Designing a nanobody against zinc finger BED domain-containing protein 5

The site on this target, zinc finger BED domain-containing protein 5, mixes greasy side chains with polar groups across a set of strands and their adjoining loops. A binder has to cover the nonpolar surface while replacing the hydrogen bonds that any buried polar group gives up with water. All structures and binding effects here are computed predictions, and they may be mistaken.

Target sequence: MHQDIPENLKTLPLSDSTVKRRIDEMAVNIEKNLISILQNSSFSMQLDESTLADNNALLMACVHYFDENNTLQEEMLFAIKLITDTRGLSIFNIVKSYFTKNNIPLNNIVACLLMKHHQW

Starting nanobody: QVQLVESGGGLVQAGGSLRLSCVVSGSDAPISYAGWYRQAPGKQRELVAAIRNESRTGYVDSVKGRFTISKDNAKKTVYLQMNSLKPEDTADYFCNLTFKDDPFTIVWGQGTQVTVSS

In silico complex, binder last:
């Protein structure tokens, strides 16, 4: 779960590169927190596919879960570009691969919806 | 084959109430999860209320305190009670649900239109 510290961290100047690294570390922490929620609670999933200008598809995955106050939260989990040679079952394989990589039990999915038409 | 039929929509004044129903056919299994979604013209379909098991419900902030989701397994029906309706609630409303051990239900009904006039 922890990101390895780069070997050359001590060579980075205390400048814009340090600020950019701090921002990237915050983005990784946000994703780790979401993954931890999904590992430990039930959620539903909404999958949307849209067509990009190069005729490739973009697969966007959002999840819905209840927070501590029973408020429905919606978070984008991933957005992955699909190459044009991708077939229909590849969406399921992409989702399964993401969940396996991040140790999210498939049994935590209480609903998975694929939208019938592409989003803008 | 599972089929979902939404009903109970209509035209209502702001501040009014409607009760939506979603009747399930094609399965006798108990409903384990249900959600109500809405889609306004030109917008994406959004989940606004969900029920897991018989006791736990959740809502987005914009409807919390005004909408109540419930289910009746004997009638194979999921409900959305909508109170204190606002013009912003105008949309087509859709339900979706799963049965125990089958989370991949991809059937949508035709929806039911709710129009809230100011």
């Amino acid at each position: 779960m922890h990101q390895d510290i780069p070997e050359n961290l001590k060579t980075l100047p205390l400048s814009d590169s340090t600020v950019k690294r701090r921002i990237d570390e915050m983005a990784v922490n946000i994703e780790k927190n979401l993954i931890s929620i999904l590992q430990n609670s039930s959620f539903s999933m909404q999958l949307d596919e849209s067509t990009l200008a190069d005729n490739n598809a973009l697969l966007m995955a959002c999840v819905h879960y209840f927070d501590e106050n029973n408020t429905l939260q919606e978070e984008m989990l991933f957005a992955i570009k699909l190459i044009t040679d991708t077939r229909g079952l590849s969406i399921f394989n992409i989702v399964k691969s993401y969940f396996t990589k991040n140790n999210i039990p498939l049994n935590n999915i209480v609903a998975c919806l694929l939208m019938k038409h592409h989003q803008w | 084959q599972v089929q979902l039929v939404e009903s109970g929509g209509g035209l209502v004044q702001a501040g009014g109430s409607l009760r939506l129903s979603c009747v399930v056919s094609g399965s006798d299994a108990p409903i384990s999860y249900a959600g109500w979604y809405r889609q306004a013209p030109g917008k994406q379909r959004e989940l606004v209320a969900a029920i897991r098991n018989e006791s736990r419900t959740g809502y987005v902030d914009s409807v919390k305190g005004r909408f109540t989701i419930s289910k009746d397994n004997a009638k194979k029906t999921v409900y959305l009670q909508m109170n204190s309706l606002k013009p912003e609630d105008t949309a087509d409303y859709f339900c979706n649900l799963t049965f125990k051990d089958d989370p991949f239900t991809i059937v949508w009904g035709q929806g039911t239109q709710v129009t809230v006039s100011s």

Positions are counted sequentially along each chain, without an antibody numbering scheme. Substitutions are always in the binder. Each trial is built on and compared with the baseline, the best design so far, beginning with the starting nanobody.

1. R to Y at position 56 and G to T at position 58, both in CDR2, sharply decrease predicted affinity. In the baseline, R56 lies against target F66 and hydrogen bonds to target N70 and the backbone of D67, while G58 only grazes target F66, N70 and L72. Tyrosine probably cannot reproduce arginine's flexible reach and multiple donors, and threonine may crowd the surface. The variant has no reliable modelled pose, so its own contacts are unknown.

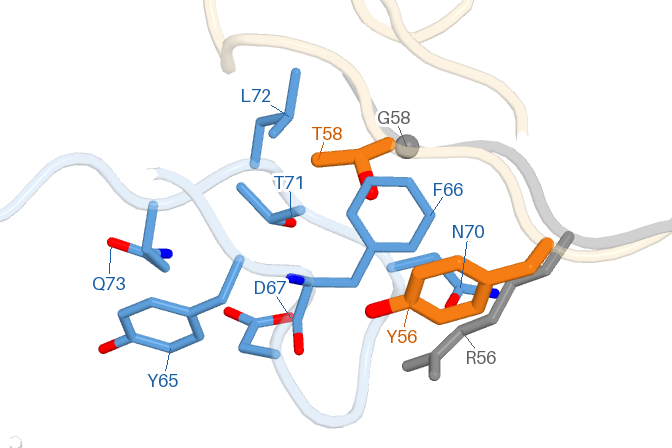
R to Y at position 56 and G to T at position 58, laid onto the baseline pose near target F66, D67, N70 and L72, with old side chains gray, new ones orange and target residues blue. Throughout, dashed lines are the polar contacts of just the one model drawn; some don't hold up in repeat predictions, and the text doesn't count them.

2. With A to V at position 50 and R to Q at position 56, predicted affinity decreases greatly. The small CDR2 residue A50 sits against target F66 and L72, where valine may not fit. Glutamine can donate hydrogen bonds, but it is neutral and may fall short of target D67 and N70. No dependable pose emerges to test either idea.

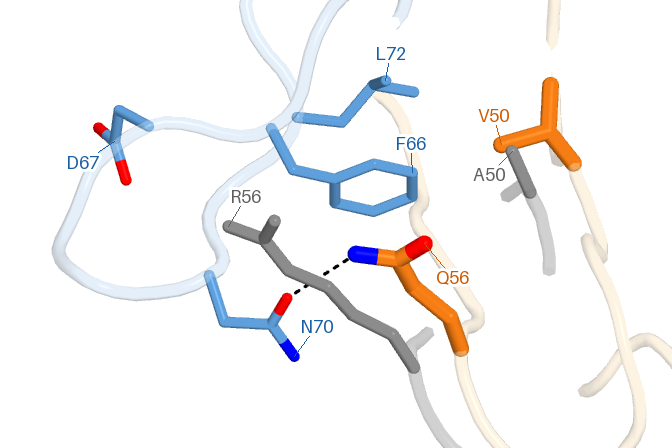
A to V at position 50 and R to Q at position 56, with target F66, D67, N70 and L72.

3. Y to K at position 33 and A to E at position 50 give a large decrease in predicted affinity, and the binder's placement becomes uncertain. Y33 in CDR1 covers target S44, V110 and A111 and hydrogen bonds to S44. Both substitutions bring charge to largely nonpolar contacts, where shedding water is likely to be costly.

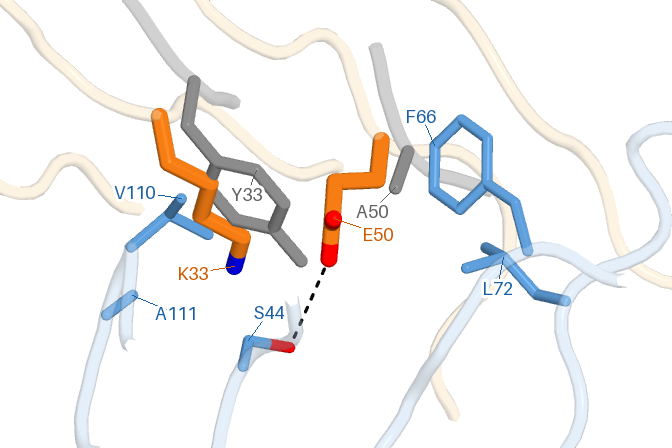
Y to K at position 33 and A to E at position 50, with target S44, F66, L72, V110 and A111.

4. Combining R to D at position 52 with P to V at position 103 decreases predicted affinity steeply. R52 in CDR2 rests on target S42 and F66 and hydrogen bonds to the S42 backbone, a role that short, acidic aspartate seems unlikely to fill. P103 in CDR3 contacts target V110 and shares a backbone hydrogen bond with C112, which proline's rigidity may help align. The complex is too uncertain to show which loss matters more.

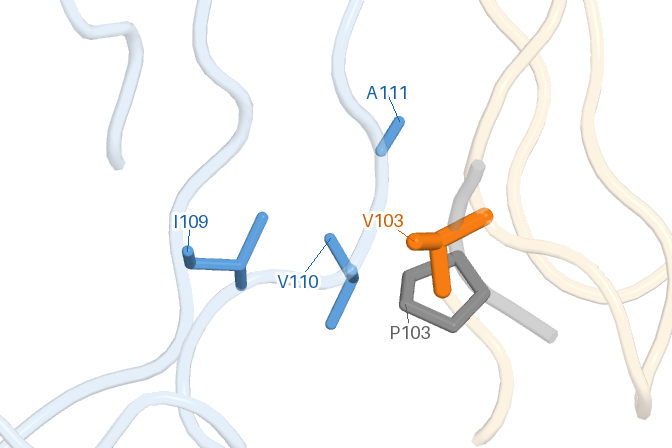
P to V at position 103, with target I109, V110 and A111.

5. For R to Y at position 56 with G to S at position 58, predicted affinity again decreases by a wide margin, with no trustworthy pose. Serine is smaller than the threonine of trial 1, yet the result is the same. That casts suspicion on losing R56's bonds to target D67 and N70, although position 58 may tolerate no side chain at all.

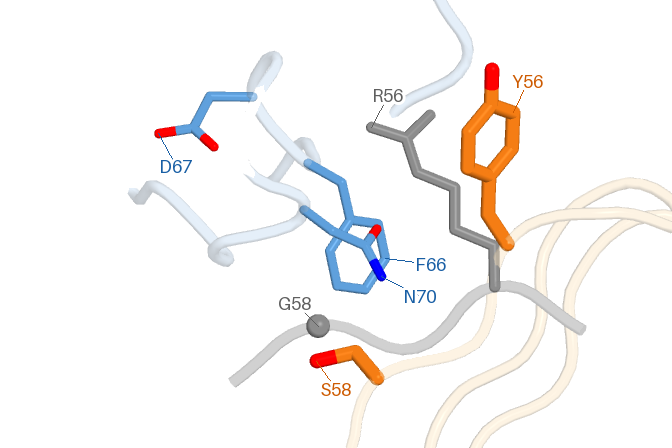
R to Y at position 56 and G to S at position 58, with target F66, D67 and N70.

6. R to Q at position 56 plus F to K at position 104 decreases predicted affinity heavily. F104 in CDR3 lies against target F92 and C112, a nonpolar patch that should suit an aromatic ring better than a charged amine. The binder finds no clear docking position, and because R56 also changes, the loss cannot be assigned to the lysine.

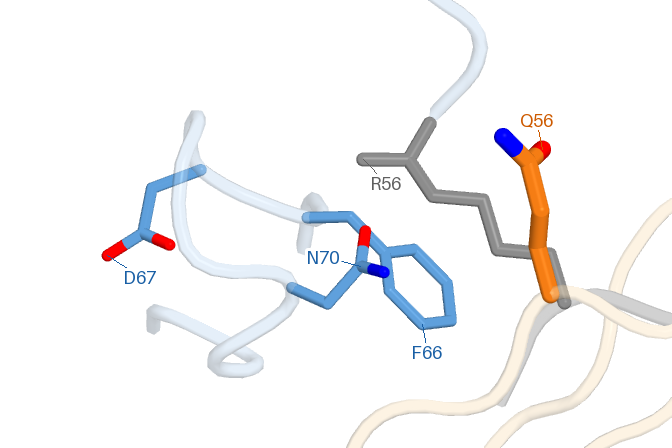
R to Q at position 56, with target F66, D67 and N70.

7. Y to F at position 33 and I to V at position 51 decrease predicted affinity. F33 still covers target S44, V110 and A111, but without the hydroxyl it loses the hydrogen bond to S44. Position 51 in CDR2 has no steady target contact before or after, while its neighbor R52 stops packing against target S42. The missing hydroxyl or a small shift of CDR2 could each be responsible.

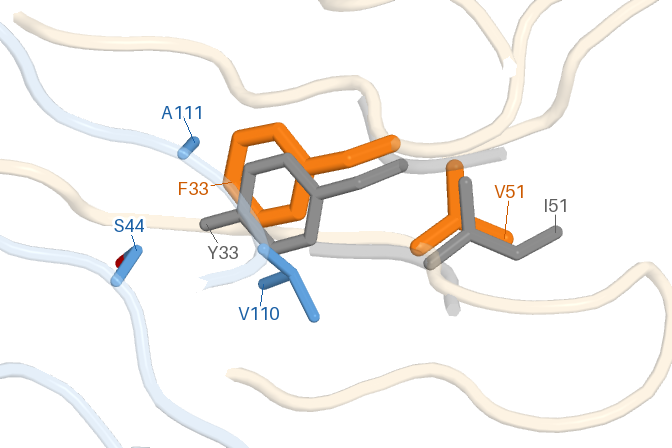
Y to F at position 33 and I to V at position 51, with target S44, V110 and A111.

8. Pairing Y to L at position 33 with R to Y at position 56 brings a major decrease in predicted affinity and leaves the pose unresolved. Leucine is hydrophobic but lacks the flat ring that spans target S44, V110 and A111. Removing R56, with its bonds to target D67 and N70, could also account for the result.

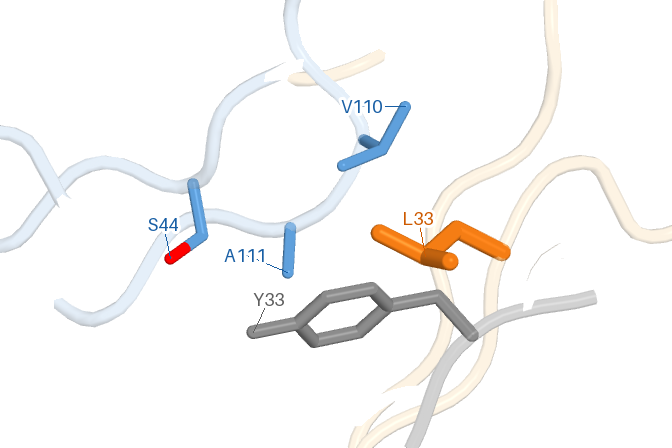
Y to L at position 33, with target S44, V110 and A111.

9. With Y to I at position 59 and P to L at position 103, predicted affinity decreases sharply. Both original residues bond backbone to backbone, Y59 in CDR2 with target N70 and L72, and P103 with target C112. The new residues could in principle keep those bonds, so altered local shape is a plausible cause, but there is no credible pose to check.

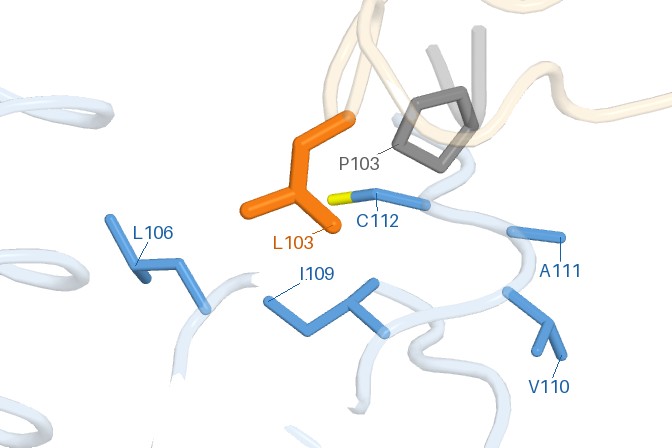
P to L at position 103, laid onto the baseline pose near target I109, V110, A111 and C112.

10. I to L at position 51 and N to R at position 96 produce a large decrease in predicted affinity. I51 has no lasting contact with the target, whereas N96 in CDR3 sits against target L113. A long, charged arginine may be hard to accommodate beside that leucine. With the binding mode unsettled, an indirect effect from position 51 is also possible.

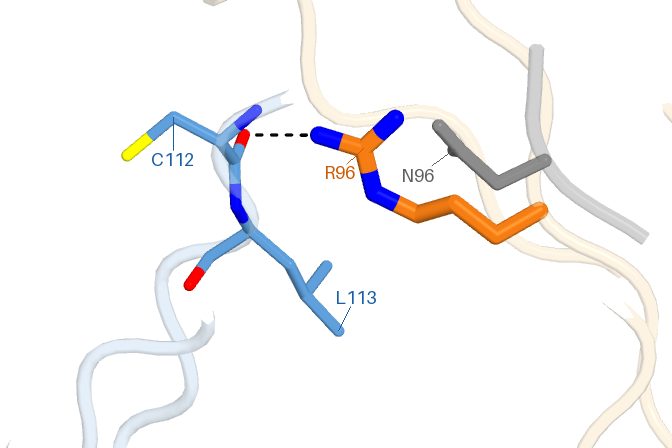
N to R at position 96, with target C112 and L113.

11. R to N at position 52 together with R to V at position 56 decreases predicted affinity greatly, and no convincing complex forms in the model. Both arginines lie against target F66. Asparagine probably covers less of that ring, and valine has no side-chain donor for target D67 or N70.

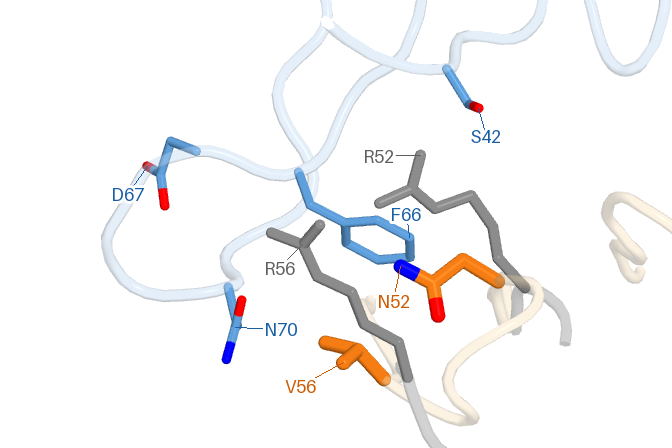
R to N at position 52 and R to V at position 56, with target S42, F66, D67 and N70.

12. After I to Y at position 51 and G to V at position 58, predicted affinity decreases steeply and the pose is unreliable. R56 is intact this time. Valine may be too bulky where G58 skims target F66, N70 and L72, or tyrosine may distort CDR2 from a position that has no steady target contact.

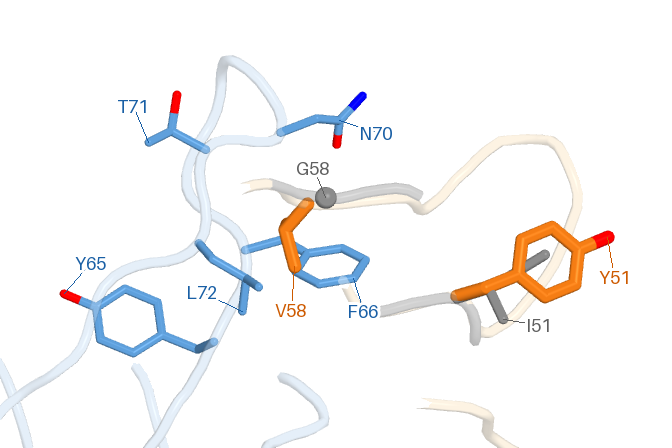
I to Y at position 51 and G to V at position 58, laid onto the baseline pose near target F66, N70 and L72.

13. T to A at position 57 and T to N at position 105 increase predicted affinity. Position 57 in CDR2 only brushes target F66 and N70, before and after. Position 105 in CDR3 gives up its faint contact with target C112 and L113, while binder P103 gains contact with target I109. CDR3 may settle differently, but the contacts do not clearly explain the gain. Both substitutions enter the baseline.

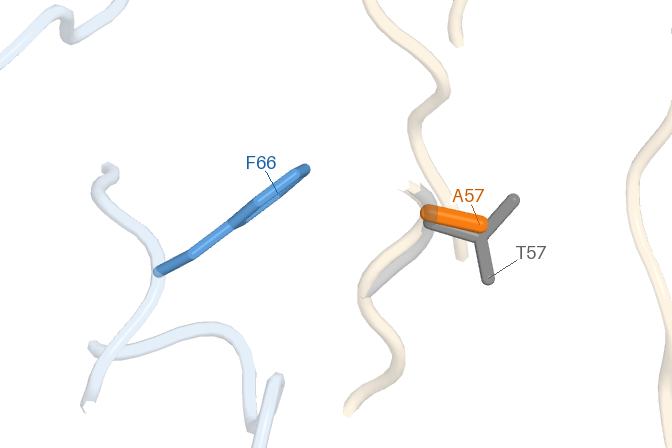
T to A at position 57, with target F66.

14. With R to Y at position 52 and I to P at position 106, predicted affinity increases. R52 in this baseline rests on target S42 and F66. Y52 keeps those contacts, adds target F43 and V110, and hydrogen bonds to the H64 backbone. In CDR3, I106 only skims target C112, whereas P106 sits against C112 and L113. Broader nonpolar coverage and a stiffer loop may both help, though the trial cannot separate them. The pair is carried forward.

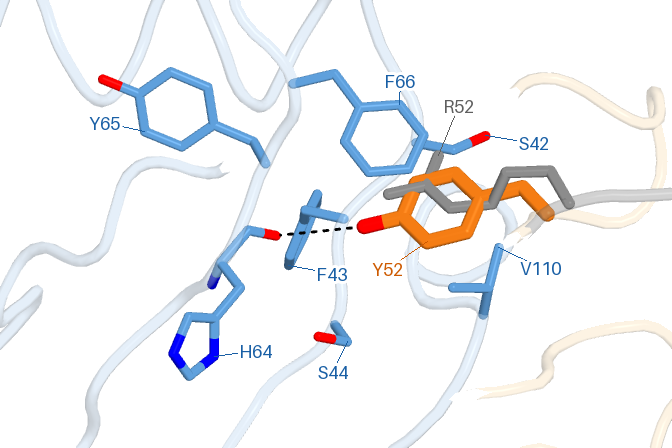
R to Y at position 52, with target S42, F43, H64, F66 and V110.

15. A to Y at position 50 and P to Y at position 103 cause a large decrease in predicted affinity, leaving the binder without a well-defined placement. A50 fits against target F66 and L72, and P103 against target I109 and V110. These compact residues probably occupy spaces too tight for a tyrosine, and losing proline may also loosen the backbone bond to target C112.

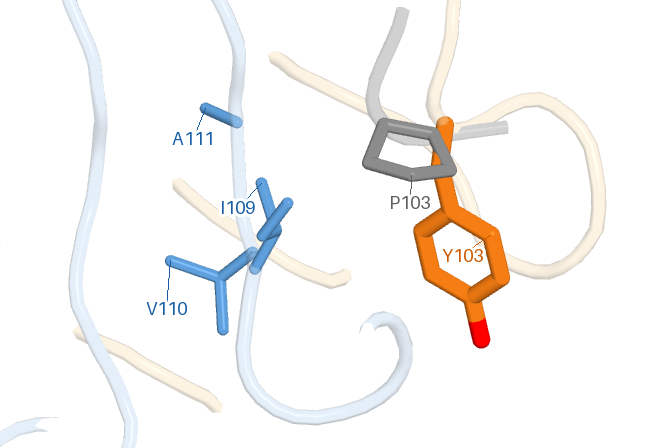
P to Y at position 103, laid onto the baseline pose near target I109, V110 and A111.

16. Y to E at position 33 with Y to L at position 52 decreases predicted affinity severely. The two baseline rings both touch target V110, with Y33 also covering target S44 and A111, and Y52 covering target S42, F43 and F66. Glutamate brings charge to this surface, and leucine cannot bond to the target H64 backbone through its side chain. These are inferences, as the variant's pose is uncertain.

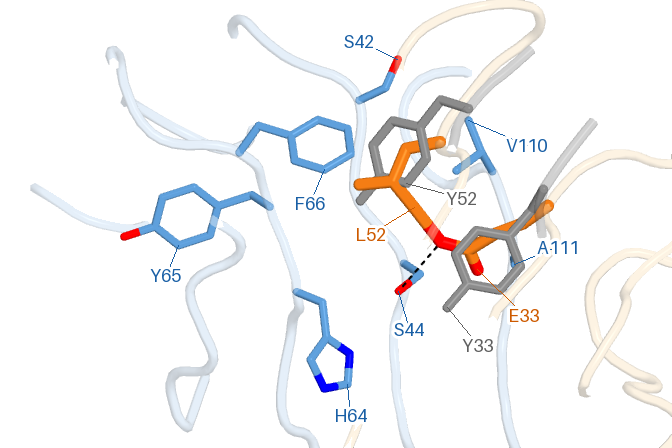
Y to E at position 33 and Y to L at position 52, with target S42, S44, H64, F66, V110 and A111.

17. For S to L at position 32 and T to S at position 98, predicted affinity increases. S32 in CDR1 hardly reaches target V110, but L32 packs against it. S98 in CDR3 keeps the threonine's hydrogen bond to the target V110 backbone and its contact with A111. The new hydrophobic contact is the more obvious explanation, although neither substitution is tested alone. Both join the baseline.

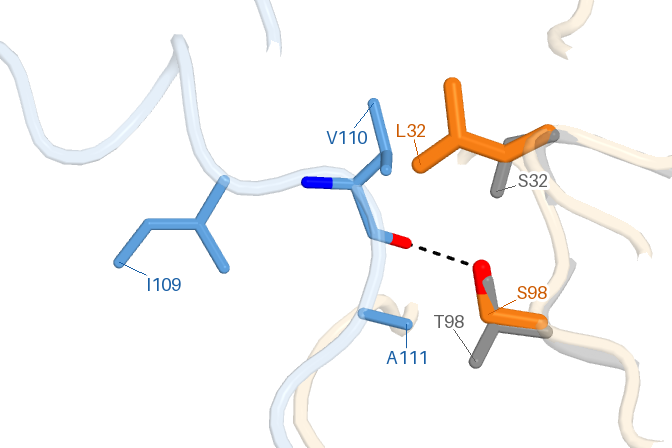
S to L at position 32 and T to S at position 98, with target I109, V110 and A111.

18. Y to S at position 52 and S to F at position 98 decrease predicted affinity greatly, with no dependable pose. Serine is too small to replace the ring lying on target S42, F66 and V110. Phenylalanine removes the hydroxyl that probably bonds to the target V110 backbone and may crowd A111. The baseline stays unchanged.

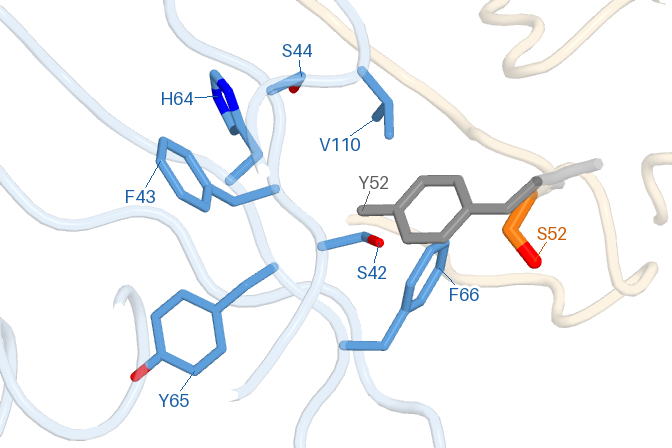
Y to S at position 52, with target S42, F43, H64, F66 and V110.

The best design overall comes from trial 17 and carries L32, Y52, A57, S98, N105 and P106. Its predicted affinity is far higher than that of the starting nanobody, and its interface is modelled with confidence.

Final nanobody: QVQLVESGGGLVQAGGSLRLSCVVSGSDAPILYAGWYRQAPGKQRELVAAIYNESRAGYVDSVKGRFTISKDNAKKTVYLQMNSLKPEDTADYFCNLSFKDDPFNPVWGQGTQVTVSS

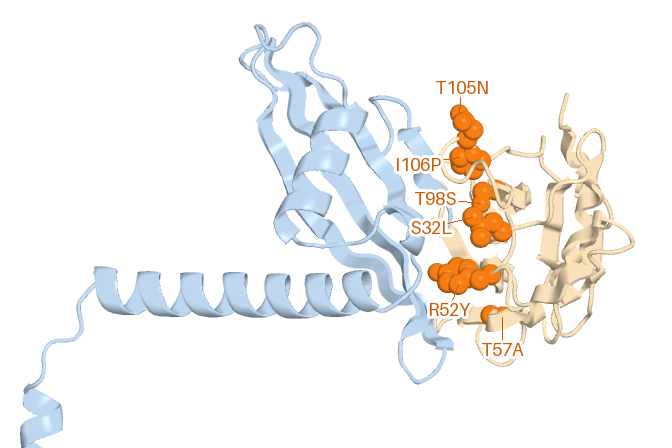
The whole final complex, with the target pale blue, the binder pale orange and the side chains that differ from the start as orange spheres.

The predictions favor broad, uncharged coverage around target V110, supplied by binder L32, Y33, Y52 and P103. Tyrosine does best at 33 and 52. Their rings look like the more durable feature, since the hydrogen bonds to target S44 and H64 are absent from the final model. Position 98 suits a small hydroxyl-bearing residue that bonds to the V110 backbone. Nonpolar side chains complete this side, with F104 on target I109 and C112, P106 on C112 and L113, and framework W108 on L113.

Around target F66 and L72, the predictions favor small residues at 50 and 58, with framework L47 and V60 also covering L72. The polar loop nearby is met by the long donors R56, which bonds to target D67 and N70, and K64, which bonds to target N69 and T71. Y59 and P103 hold the backbone pairings.

They disfavor replacing R56 or P103, enlarging A50 or G58, putting charge at 33, 50, 96 or 104, and using short side chains at 52. Even I51, with no steady target contact, seems best left alone. Every trial changes two residues, so these preferences are patterns across pairs and remain unproven for any single position.